Fitting an antibody to a plant ACT-like domain

This site asks a binder to cover oily side chains while satisfying the polar groups and acidic residues among them, on a surface made largely of helices and loops. The target is a plant bHLH transcription factor with an ACT-like domain, from the commelinids, and the sequence may be just one domain of it. All structures and binding effects here come from computation, and none has been measured.

Target: MSIIADASTYIKDLKQKIARLNQEIASAEDADNSPLVSVEALETGFLINVFVDNSSPGLLASILEAFDHLGLTVLEARASCTGTFRLEAVGGEADDEGLINAYAVEQAVLQAIRNYP

Starting antibody Fv: VH: DVQLQESGPSLVKPSQTLSLTCSVTGDSVTRGQWSWIRKFPGNRLEYMGYVTRLGSTGYNPSLKSRISITRDTSKNQYYLDLNSVTTEDTATYYCANLFKGYWGQGTLVTVSA VL: DIVLTQSPATLSVTPGNSVSLSCRASQSISDTLHWYQQKSHESPRLLIKAASTLMSGIPSRFSGSGSGTDFTLSINSVETEDFGMYFCQQHVGLPPTFGGGTKLEIK

The two are predicted to dock like this:
Amino acid sequence: MSIIADASTYIKDLKQKIARLNQEIASAEDADNSPLVSVEALETGFLINVFVDNSSPGLLASILEAFDHLGLTVLEARASCTGTFRLEAVGGEADDEGLINAYAVEQAVLQAIRNYP
Amino acid sequence: DVQLQESGPSLVKPSQTLSLTCSVTGDSVTRGQWSWIRKFPGNRLEYMGYVTRLGSTGYNPSLKSRISITRDTSKNQYYLDLNSVTTEDTATYYCANLFKGYWGQGTLVTVSA
Amino acid sequence: DIVLTQSPATLSVTPGNSVSLSCRASQSISDTLHWYQQKSHESPRLLIKAASTLMSGIPSRFSGSGSGTDFTLSINSVETEDFGMYFCQQHVGLPPTFGGGTKLEIK
């Protein structure tokens, strides 16, 4: 399989995962279920989506501190802070022999949101 | 393989500062989260605090006014300072990376006049 | 803080028999519960990660089960080298916390 085909397949898979997560977030917005954190394990990292009803200036920093605490390197991130807060991030360097999984990432992010003043 | 080794005094007088060093080999203190944990007589374990890859720290609230955790990346070491100790601080102190399952062998520190 | 409650505090067993040690979390931690063994004057040794995954080099007589709040470490046919302290540990709720431990001793 060519390098271009491999990259195309990876991008397609990520787009499908992002679309699924965005539909879950949209459903939570209709049900008023904030905050919403979704974490999916990838082959070499995590796909992280966050939605919070009310954006605030320090919320992104609090979440990035949680990533630092877990030892995750942010490979890609998109954040929107206009009214509501949305974050789409890919965190890498997950170690298969390490003791951090998707649930641990989700809980750390939720705790960062809940403990943010 | 990764090894963590605690070093420092085994006896500290009340009101002094307890200072310990963790020397890390086989990994870098700039990677992941590095912590101090102590085991009291009676085998109760207490998480004391951490320093992260970016140099941020977090401390157990019960120790917040007395504890400092720092690192020296050039020596691949990180440190514990615990101020104003009392006999209740007598414990075996471990350096650890809980997210990788790494532990030092532990060092017993007795606080006694 | 997430409280981990281990029982029993002490477990006396004749070598060759099997035992089970319990760890209960004060709130769900999914399967993110880790088990350690600590013998006198040694560093803690990770036996089982994430409730049931046996670490490399650990004898197969050790096994773990559970999810949510109730977790069990089982030792099938205890050997004399297995006596010591066992504790559970979590780090999905911050701060990381530990169980109070179970001492496994010869009957």
């Amino acid at each position: 399989m060519s390098i271009i085909a491999d990259a195309s397949t990876y991008i397609k898979d990520l787009k499908q995962k992002i679309a699924r997560l965005n539909q879950e977030i949209a459903s939570a917005e209709d049900a008023d279920n904030s905050p919403l954190v979704s974490v999916e394990a990838l082959e070499t990292g995590f796909l992280i989506n966050v939605f919070v009803d009310n954006s605030s200036p320090g919320l992104l920093a609090s979440i990035l501190e949680a990533f630092d605490h877990l030892g995750l390197t942010v490979l890609e991130a998109r954040a929107s802070c206009t009214g509501t807060f949305r974050l789409e991030a890919v965190g890498g360097e997950a170690d298969d022999e390490g003791l951090i999984n998707a649930y641990a990432v989700e809980q750390a992010v939720l705790q960062a949101i809940r403990n943010y003043p | 393989d990764v090894q963590l080794q605690e070093s420092g005094p085994s006896l500290v007088k009340p009101s002094q500062t307890l200072s310990l060093t963790c020397s890390v080999t086989g990994d870098s203190v700039t990677r992941g989260q590095w912590s101090w944990i102590r085991k009291f007589p009676g085998n109760r374990l207490e998480y004391m605090g951490y320093v992260t890859r970016l140099g941020s720290t977090g401390y157990n609230p019960s120790l917040k006014s007395r504890i400092s955790i720092t690192r020296d990346t050039s020596k691949n070491q990180y440190y514990l300072d615990l101020n104003s100790v009392t006999t209740e601080d007598t414990a075996t102190y471990y350096c650890a990376n809980l997210f990788k399952g790494y532990w030092g062998q532990g060092t017993l520190v007795t606080v006694s006049a | 803080d997430i409280v981990l409650t281990q029982s029993p505090a002490t477990l006396s067993v004749t070598p060759g028999n099997s035992v089970s040690l319990s760890c209960r979390a004060s709130q769900s931690i999914s399967d993110t519960l880790h088990w350690y063994q600590q013998k006198s004057h040694e560093s803690p040794r990770l036996l089982i990660k994430a409730a049931s995954t046996l670490m490399s080099g650990i004898p197969s007589r050790f096994s773990g089960s559970g999810s949510g709040t109730d977790f069990t470490l089982s030792i099938n046919s205890v050997e004399t080298e297995d006596f010591g302290m066992y504790f559970c540990q979590q780090h999905v709720g911050l701060p990381p916390t530990f169980g109070g431990g179970t001492k496994l001793e010869i009957k």

Numbering is sequential along each chain. Antibody residues are marked heavy or light, and all others belong to the target. Each mutant is built on and compared with the working design, the best so far.

Q: Heavy Tyr50 rests against the target's His69. Heavy Phe99 contacts His69, Leu70 and Ile100, and its backbone bonds to that of Leu99. What do heavy Tyr50Lys and Phe99Tyr do together?

A: Predicted binding is reduced, and no reliable pose emerges. A charge beside His69 or a hydroxyl among oily residues could be the cost.

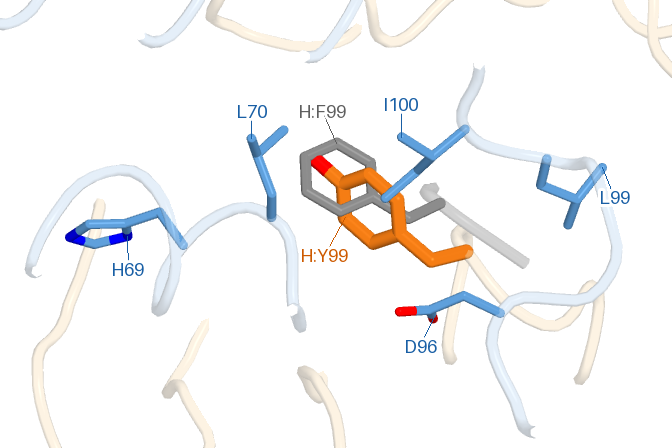
Heavy Phe99Tyr near target His69, Leu70 and Ile100, with the old side chain gray, the new one orange and target residues blue. Each close-up shows one of several predicted models, with close polar atoms joined by dashes; a bond that most other predictions lack is treated as absent in the text.

Q: Heavy Ser56 grazes the target's Glu65 and Asp68. How does heavy Ser56Thr fare with heavy Tyr50Phe, at the His69 contact?

A: The predicted effect is strongly negative. The complex cannot be placed with confidence, so contacts offer no explanation for why such modest swaps cost so much.

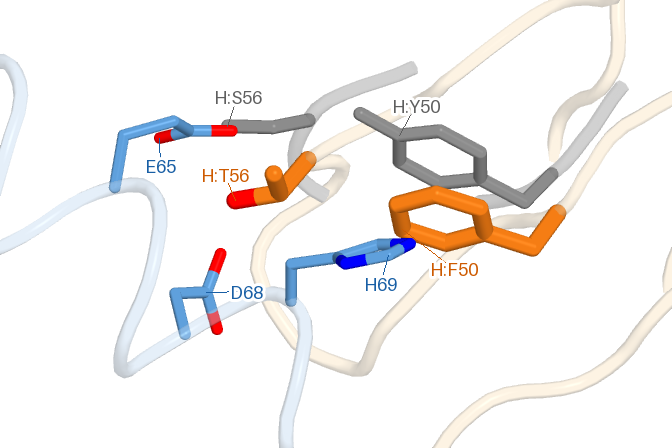
Heavy Ser56Thr and Tyr50Phe, overlaid on the earlier pose, near target Glu65, Asp68 and His69.

Q: Light Val92 lies against the target's Tyr103, Ala104 and Gln107. What follows from light Val92Lys plus heavy Phe99Glu, which replaces the ring beside Leu70 and Ile100?

A: This mutant is predicted to bind far worse, and its pose is uncertain. Both swaps put charges at packing positions, where shedding water is probably expensive.

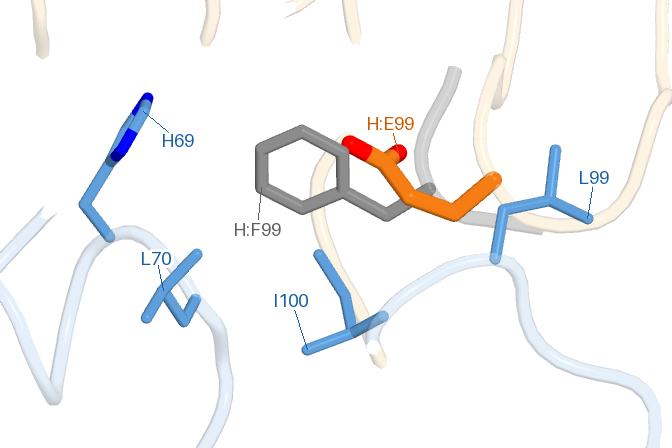
Heavy Phe99Glu, overlaid on the earlier pose, among target His69, Leu70, Leu99 and Ile100.

Q: Heavy Lys100 forms a salt bridge with the target's Asp95, while light Thr32 and Val92 both touch Tyr103. What about heavy Lys100Asn with light Thr32His and Val92Ile?

A: Predicted binding is greatly reduced, with no dependable pose. Asparagine cannot keep the salt bridge, and the larger light-chain residues may crowd Tyr103.

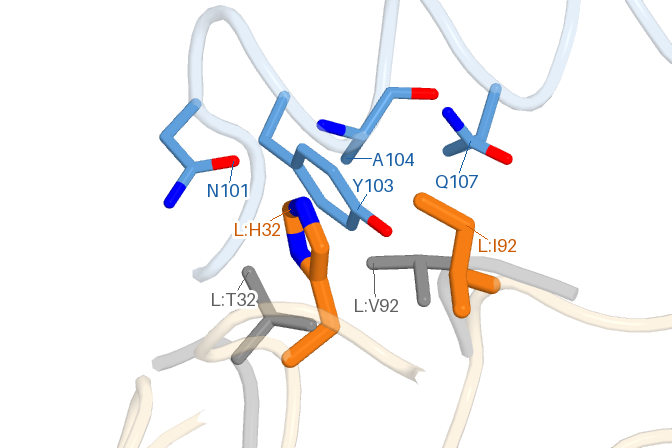
Light Val92Ile and Thr32His, overlaid on the earlier pose, near target Asn101, Tyr103 and Ala104.

Q: Heavy Tyr50 and light Leu94 both contact the target's His69, and the Leu94 backbone bonds to Gln111. What comes of heavy Tyr50Arg and light Leu94Ala?

A: The pair is computed to be highly unfavorable, and the pose is unresolved. Changing both neighbors may leave His69 poorly covered.

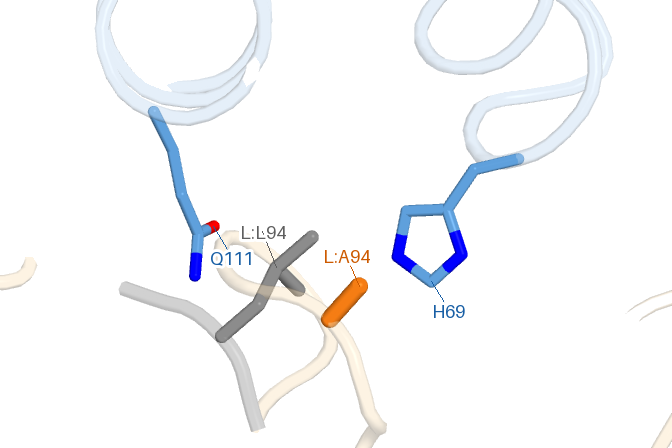
Light Leu94Ala beside target His69 and Gln111.

Q: Heavy Ser56 brushes the target's Glu65 and Asp68, light Ile29 brushes Tyr103, and light Asp31 brushes Asn101. How do heavy Ser56Gly, light Ile29Thr and light Asp31Thr fare?

A: The predicted effect is negative, and no trustworthy pose results. Such faint contacts do not account for it, though these residues might support their loops' shapes.

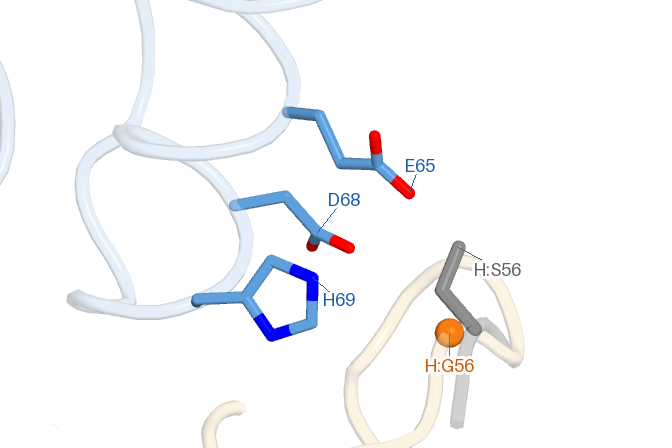
Heavy Ser56Gly near target Glu65, Asp68 and His69.

Q: Light Lys49, in the framework, leans on the target's Leu99. What happens when light Lys49Glu accompanies heavy Phe99Tyr, beside Leu70 and Ile100?

A: The mutant is predicted to bind worse and has no settled pose. The hydroxyl may be unwelcome, or the glutamate may be repelled by the acidic loop leading to Leu99.

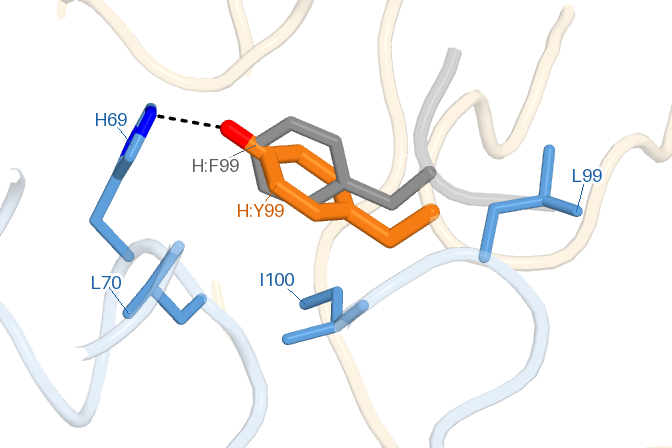
Heavy Phe99Tyr among target His69, Leu70, Leu99 and Ile100.

Q: Light Thr32 contacts the target's Tyr103, and light Leu94 contacts His69. What is the effect of light Thr32Asn and Leu94Phe?

A: Predicted binding is reduced. With the pose in doubt, crowding by either larger side chain is only a guess.

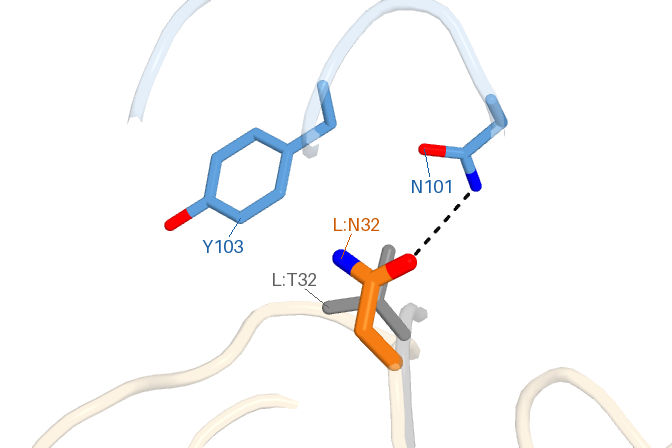
Light Thr32Asn near target Asn101 and Tyr103.

Q: Heavy Gly32 just reaches the target's Gly71, and light Ser30 sits against Tyr103. What do heavy Gly32Asn and light Ser30Glu bring?

A: Predicted binding is greatly improved, and this becomes the working design. Light Glu30 still lies on Tyr103, while heavy Asn32 has no lasting target contact. Heavy Gln33 loses its hydrogen bond to His69, and light Ser28 and Thr32 loosen from Tyr103. The contacts leave the gain unexplained, although glutamate may cover more of the ring, or asparagine may steady its loop.

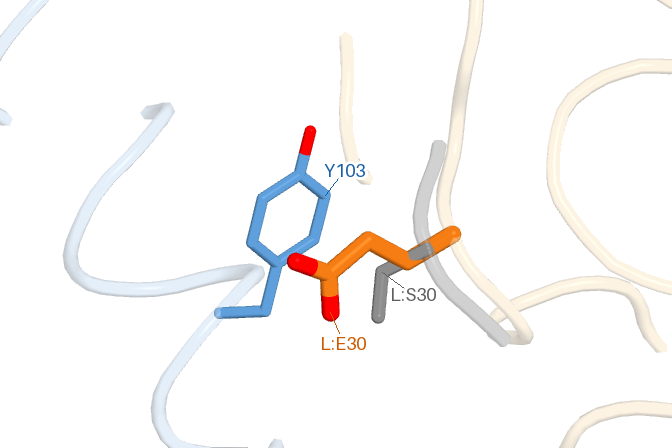
Light Ser30Glu beside target Tyr103.

Q: Heavy Ser56 now grazes only the target's Asp68, and heavy Phe99 still meets His69, Leu70 and Ile100. How do heavy Ser56Arg and Phe99His fare?

A: They are computed to be unfavorable. Heavy Arg56 gains salt bridges to Glu65 and Asp68, and heavy His99 bonds to the His69 backbone, but light His91 loses its hold on Leu99. A polar ring may suit this oily patch less well.

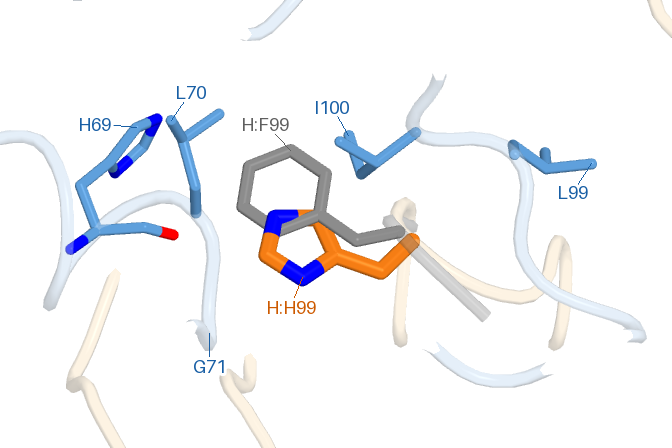
Heavy Phe99His among target His69, Leu70, Leu99 and Ile100.

Q: Suppose heavy Phe99His, at that same patch, comes with light Leu94Tyr, at the contact with the target's His69 and Gln111?

A: The predicted effect is negative. Light Tyr94 keeps leucine's contacts, but heavy His99 no longer rests on His69, and light His91 again releases Leu99. That repeated loss casts suspicion on the shared swap.

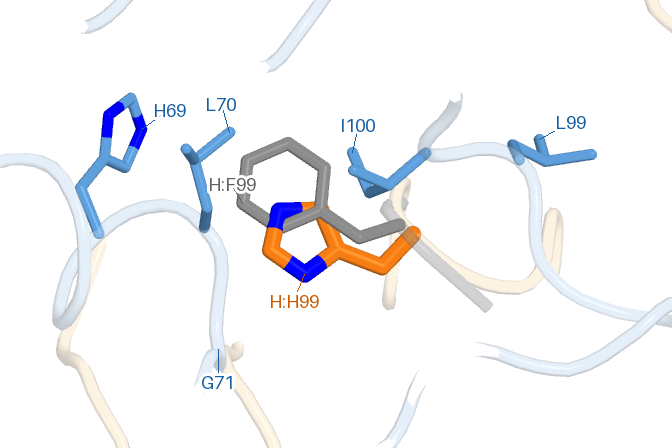
Heavy Phe99His near target His69, Leu70, Gly71 and Ile100.

Q: Heavy Thr52 touches and hydrogen-bonds to the target's Asp68, and heavy Tyr50 touches His69. What results from heavy Tyr50Ile and Thr52Asp?

A: This mutant is predicted to bind much worse. Heavy Ile50 hardly reaches His69. Heavy Asp52 bonds to His69 but sits close to Glu65 and Asp68, so repulsion is a likely contributor.

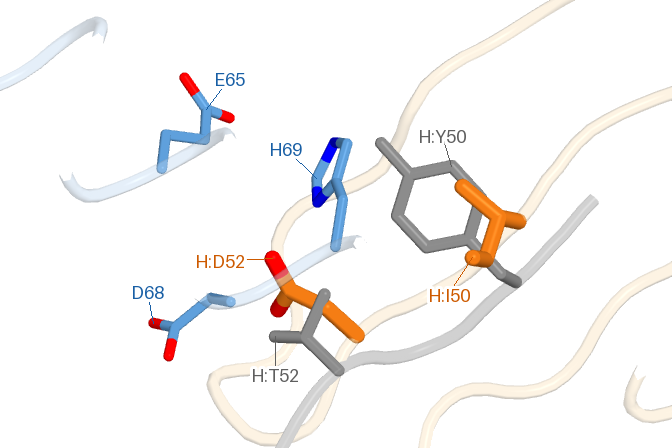
Heavy Thr52Asp and Tyr50Ile near target Glu65, Asp68 and His69.

Q: What if heavy Ser56Arg, at the faint contact with the target's Asp68, joins light Leu94Tyr, beside His69 and Gln111?

A: Predicted binding is essentially unchanged, so the working design stays. Heavy Arg56 makes both salt bridges, which may be too exposed to add much, and light Tyr94 keeps His69 but loses the Gln111 bond. Since these swaps are tolerated together, heavy Phe99His looks like the liability in their earlier pairings.

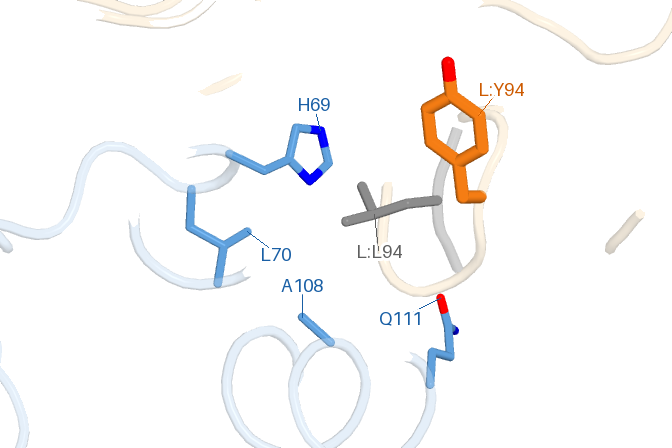
Light Leu94Tyr near target His69, Leu70 and Gln111.

Q: Heavy Asn32 has no stable target contact, light His91 touches the target's Leu99 and bonds to its backbone, and light Leu94 meets His69. What follows from heavy Asn32Gly with light His91Asn and Leu94Tyr?

A: The predicted effect is strongly negative, with no credible pose. Restoring glycine may loosen the heavy loop, but three simultaneous swaps cannot establish that.

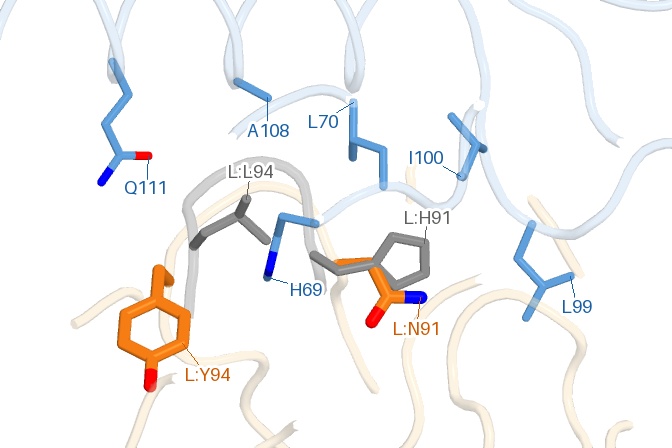
Light Leu94Tyr and His91Asn near target His69, Leu99 and Gln111.

Q: Light Thr32 now only skims the target's Asn101 and Tyr103. How does light Thr32Gly fare with light His91Asn and Leu94Tyr, at the Leu99 and His69 contacts?

A: Predicted binding is improved, and all three swaps enter the working design. Light Asn91 keeps the bond to the Leu99 backbone, light His34 adds another, and light Tyr94 rests on His69, though heavy Phe99 leaves it. Light Asp31 and the light Ile29 backbone now bond to Asn101, perhaps because glycine lets their loop approach. The contrast with the previous mutant points to heavy Asn32, light Gly32 or both.

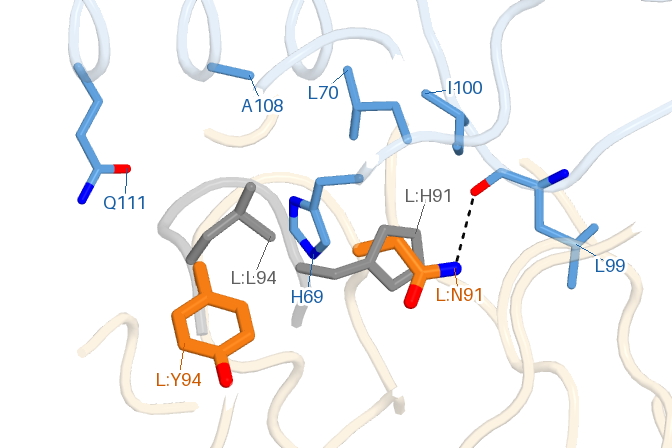
Light His91Asn and Leu94Tyr near target His69, Leu99 and Ile100.

Q: Heavy Leu54 lies against the target's Asp68, and light Asn91 bonds to the Leu99 backbone. What do heavy Leu54Arg and light Asn91Val do?

A: The mutant is predicted to bind worse. Heavy Arg54 adds a salt bridge to Asp68, while light Val91 touches Leu99 without the hydrogen bond. That bond may be worth more than the new charge pair.

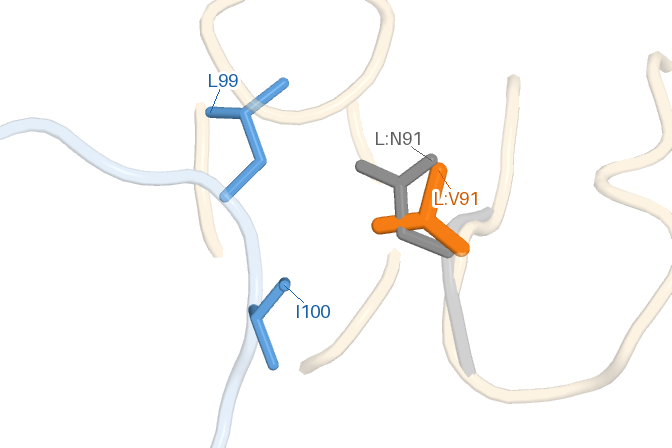
Light Asn91Val beside target Leu99 and Ile100.

Q: Heavy Tyr50 still rests on the target's His69, and heavy Gly101 grazes Leu99. What comes of heavy Tyr50Gln and Gly101Ala?

A: The pair is computed to be favorable and joins the working design. Heavy Gln50 bonds to the His69 backbone as heavy Gln33 gives up that role, and heavy Thr52 replaces light Tyr94 against His69. Heavy Ala101 still only grazes Leu99. A neutral amide may suit position 50 better than the charged or oily alternatives, though alanine could also help by stiffening its loop.

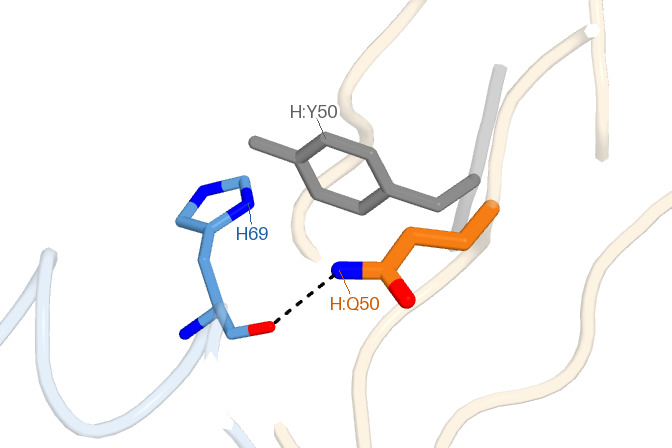
Heavy Tyr50Gln beside target His69.

Q: Heavy Lys100 pairs with the target's Asp95, and heavy Ala101 skims Leu99. How do heavy Lys100Asp and Ala101Phe fare?

A: Predicted binding is sharply reduced, and the pose becomes unreliable. Aspartate probably turns attraction to the acidic loop into repulsion, and phenylalanine may not fit.

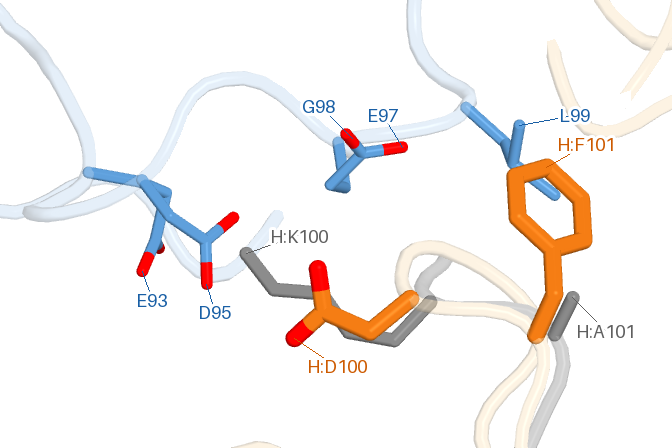
Heavy Lys100Asp and Ala101Phe, overlaid on the earlier pose, near target Glu93, Asp95, Glu97 and Leu99.

The best design overall carries heavy Gly32Asn, Tyr50Gln and Gly101Ala with light Ser30Glu, Thr32Gly, His91Asn and Leu94Tyr. It is predicted to bind far better than the start, with a confidently modelled interface.

Final design: VH: DVQLQESGPSLVKPSQTLSLTCSVTGDSVTRNQWSWIRKFPGNRLEYMGQVTRLGSTGYNPSLKSRISITRDTSKNQYYLDLNSVTTEDTATYYCANLFKAYWGQGTLVTVSA VL: DIVLTQSPATLSVTPGNSVSLSCRASQSIEDGLHWYQQKSHESPRLLIKAASTLMSGIPSRFSGSGSGTDFTLSINSVETEDFGMYFCQQNVGYPPTFGGGTKLEIK

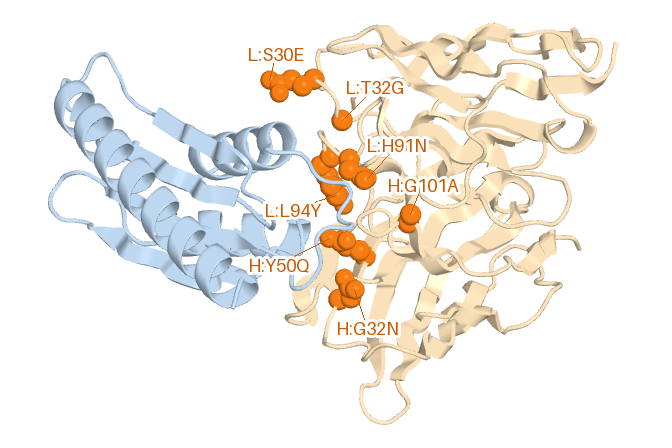
The final complex, with the target pale blue, the antibody pale orange and side chains that differ from the start as orange spheres.

The predictions favor nonpolar cover combined with hydrogen bonds to the target's backbone. Heavy Phe99 covers Leu70 and Ile100, while light His34, Leu46 and Lys49 surround Leu99, whose backbone takes bonds from light His34 and Asn91. Around Asp68 and His69, they favor uncharged heavy Gln50, Thr52 and Leu54, with heavy Arg53 bonding to Gly71, Leu72 and Thr73 nearby. Heavy Lys100 supplies a positive partner for Asp95. Light Glu30 and Val92 cover Tyr103, and light Ile29 and Asp31 bond to Asn101 beside a minimal Gly32. Heavy Asn32 seems worth keeping despite its lack of contact.

Because swaps came in groups, each preference is an inference. The predictions argue against polar replacements for heavy Phe99, acids facing Asp68 or the Asp95 loop, larger residues at light 32, and losing the hydrogen bond from light 91. Extra salt bridges to Glu65 or Asp68 bring no predicted gain in the combinations tried.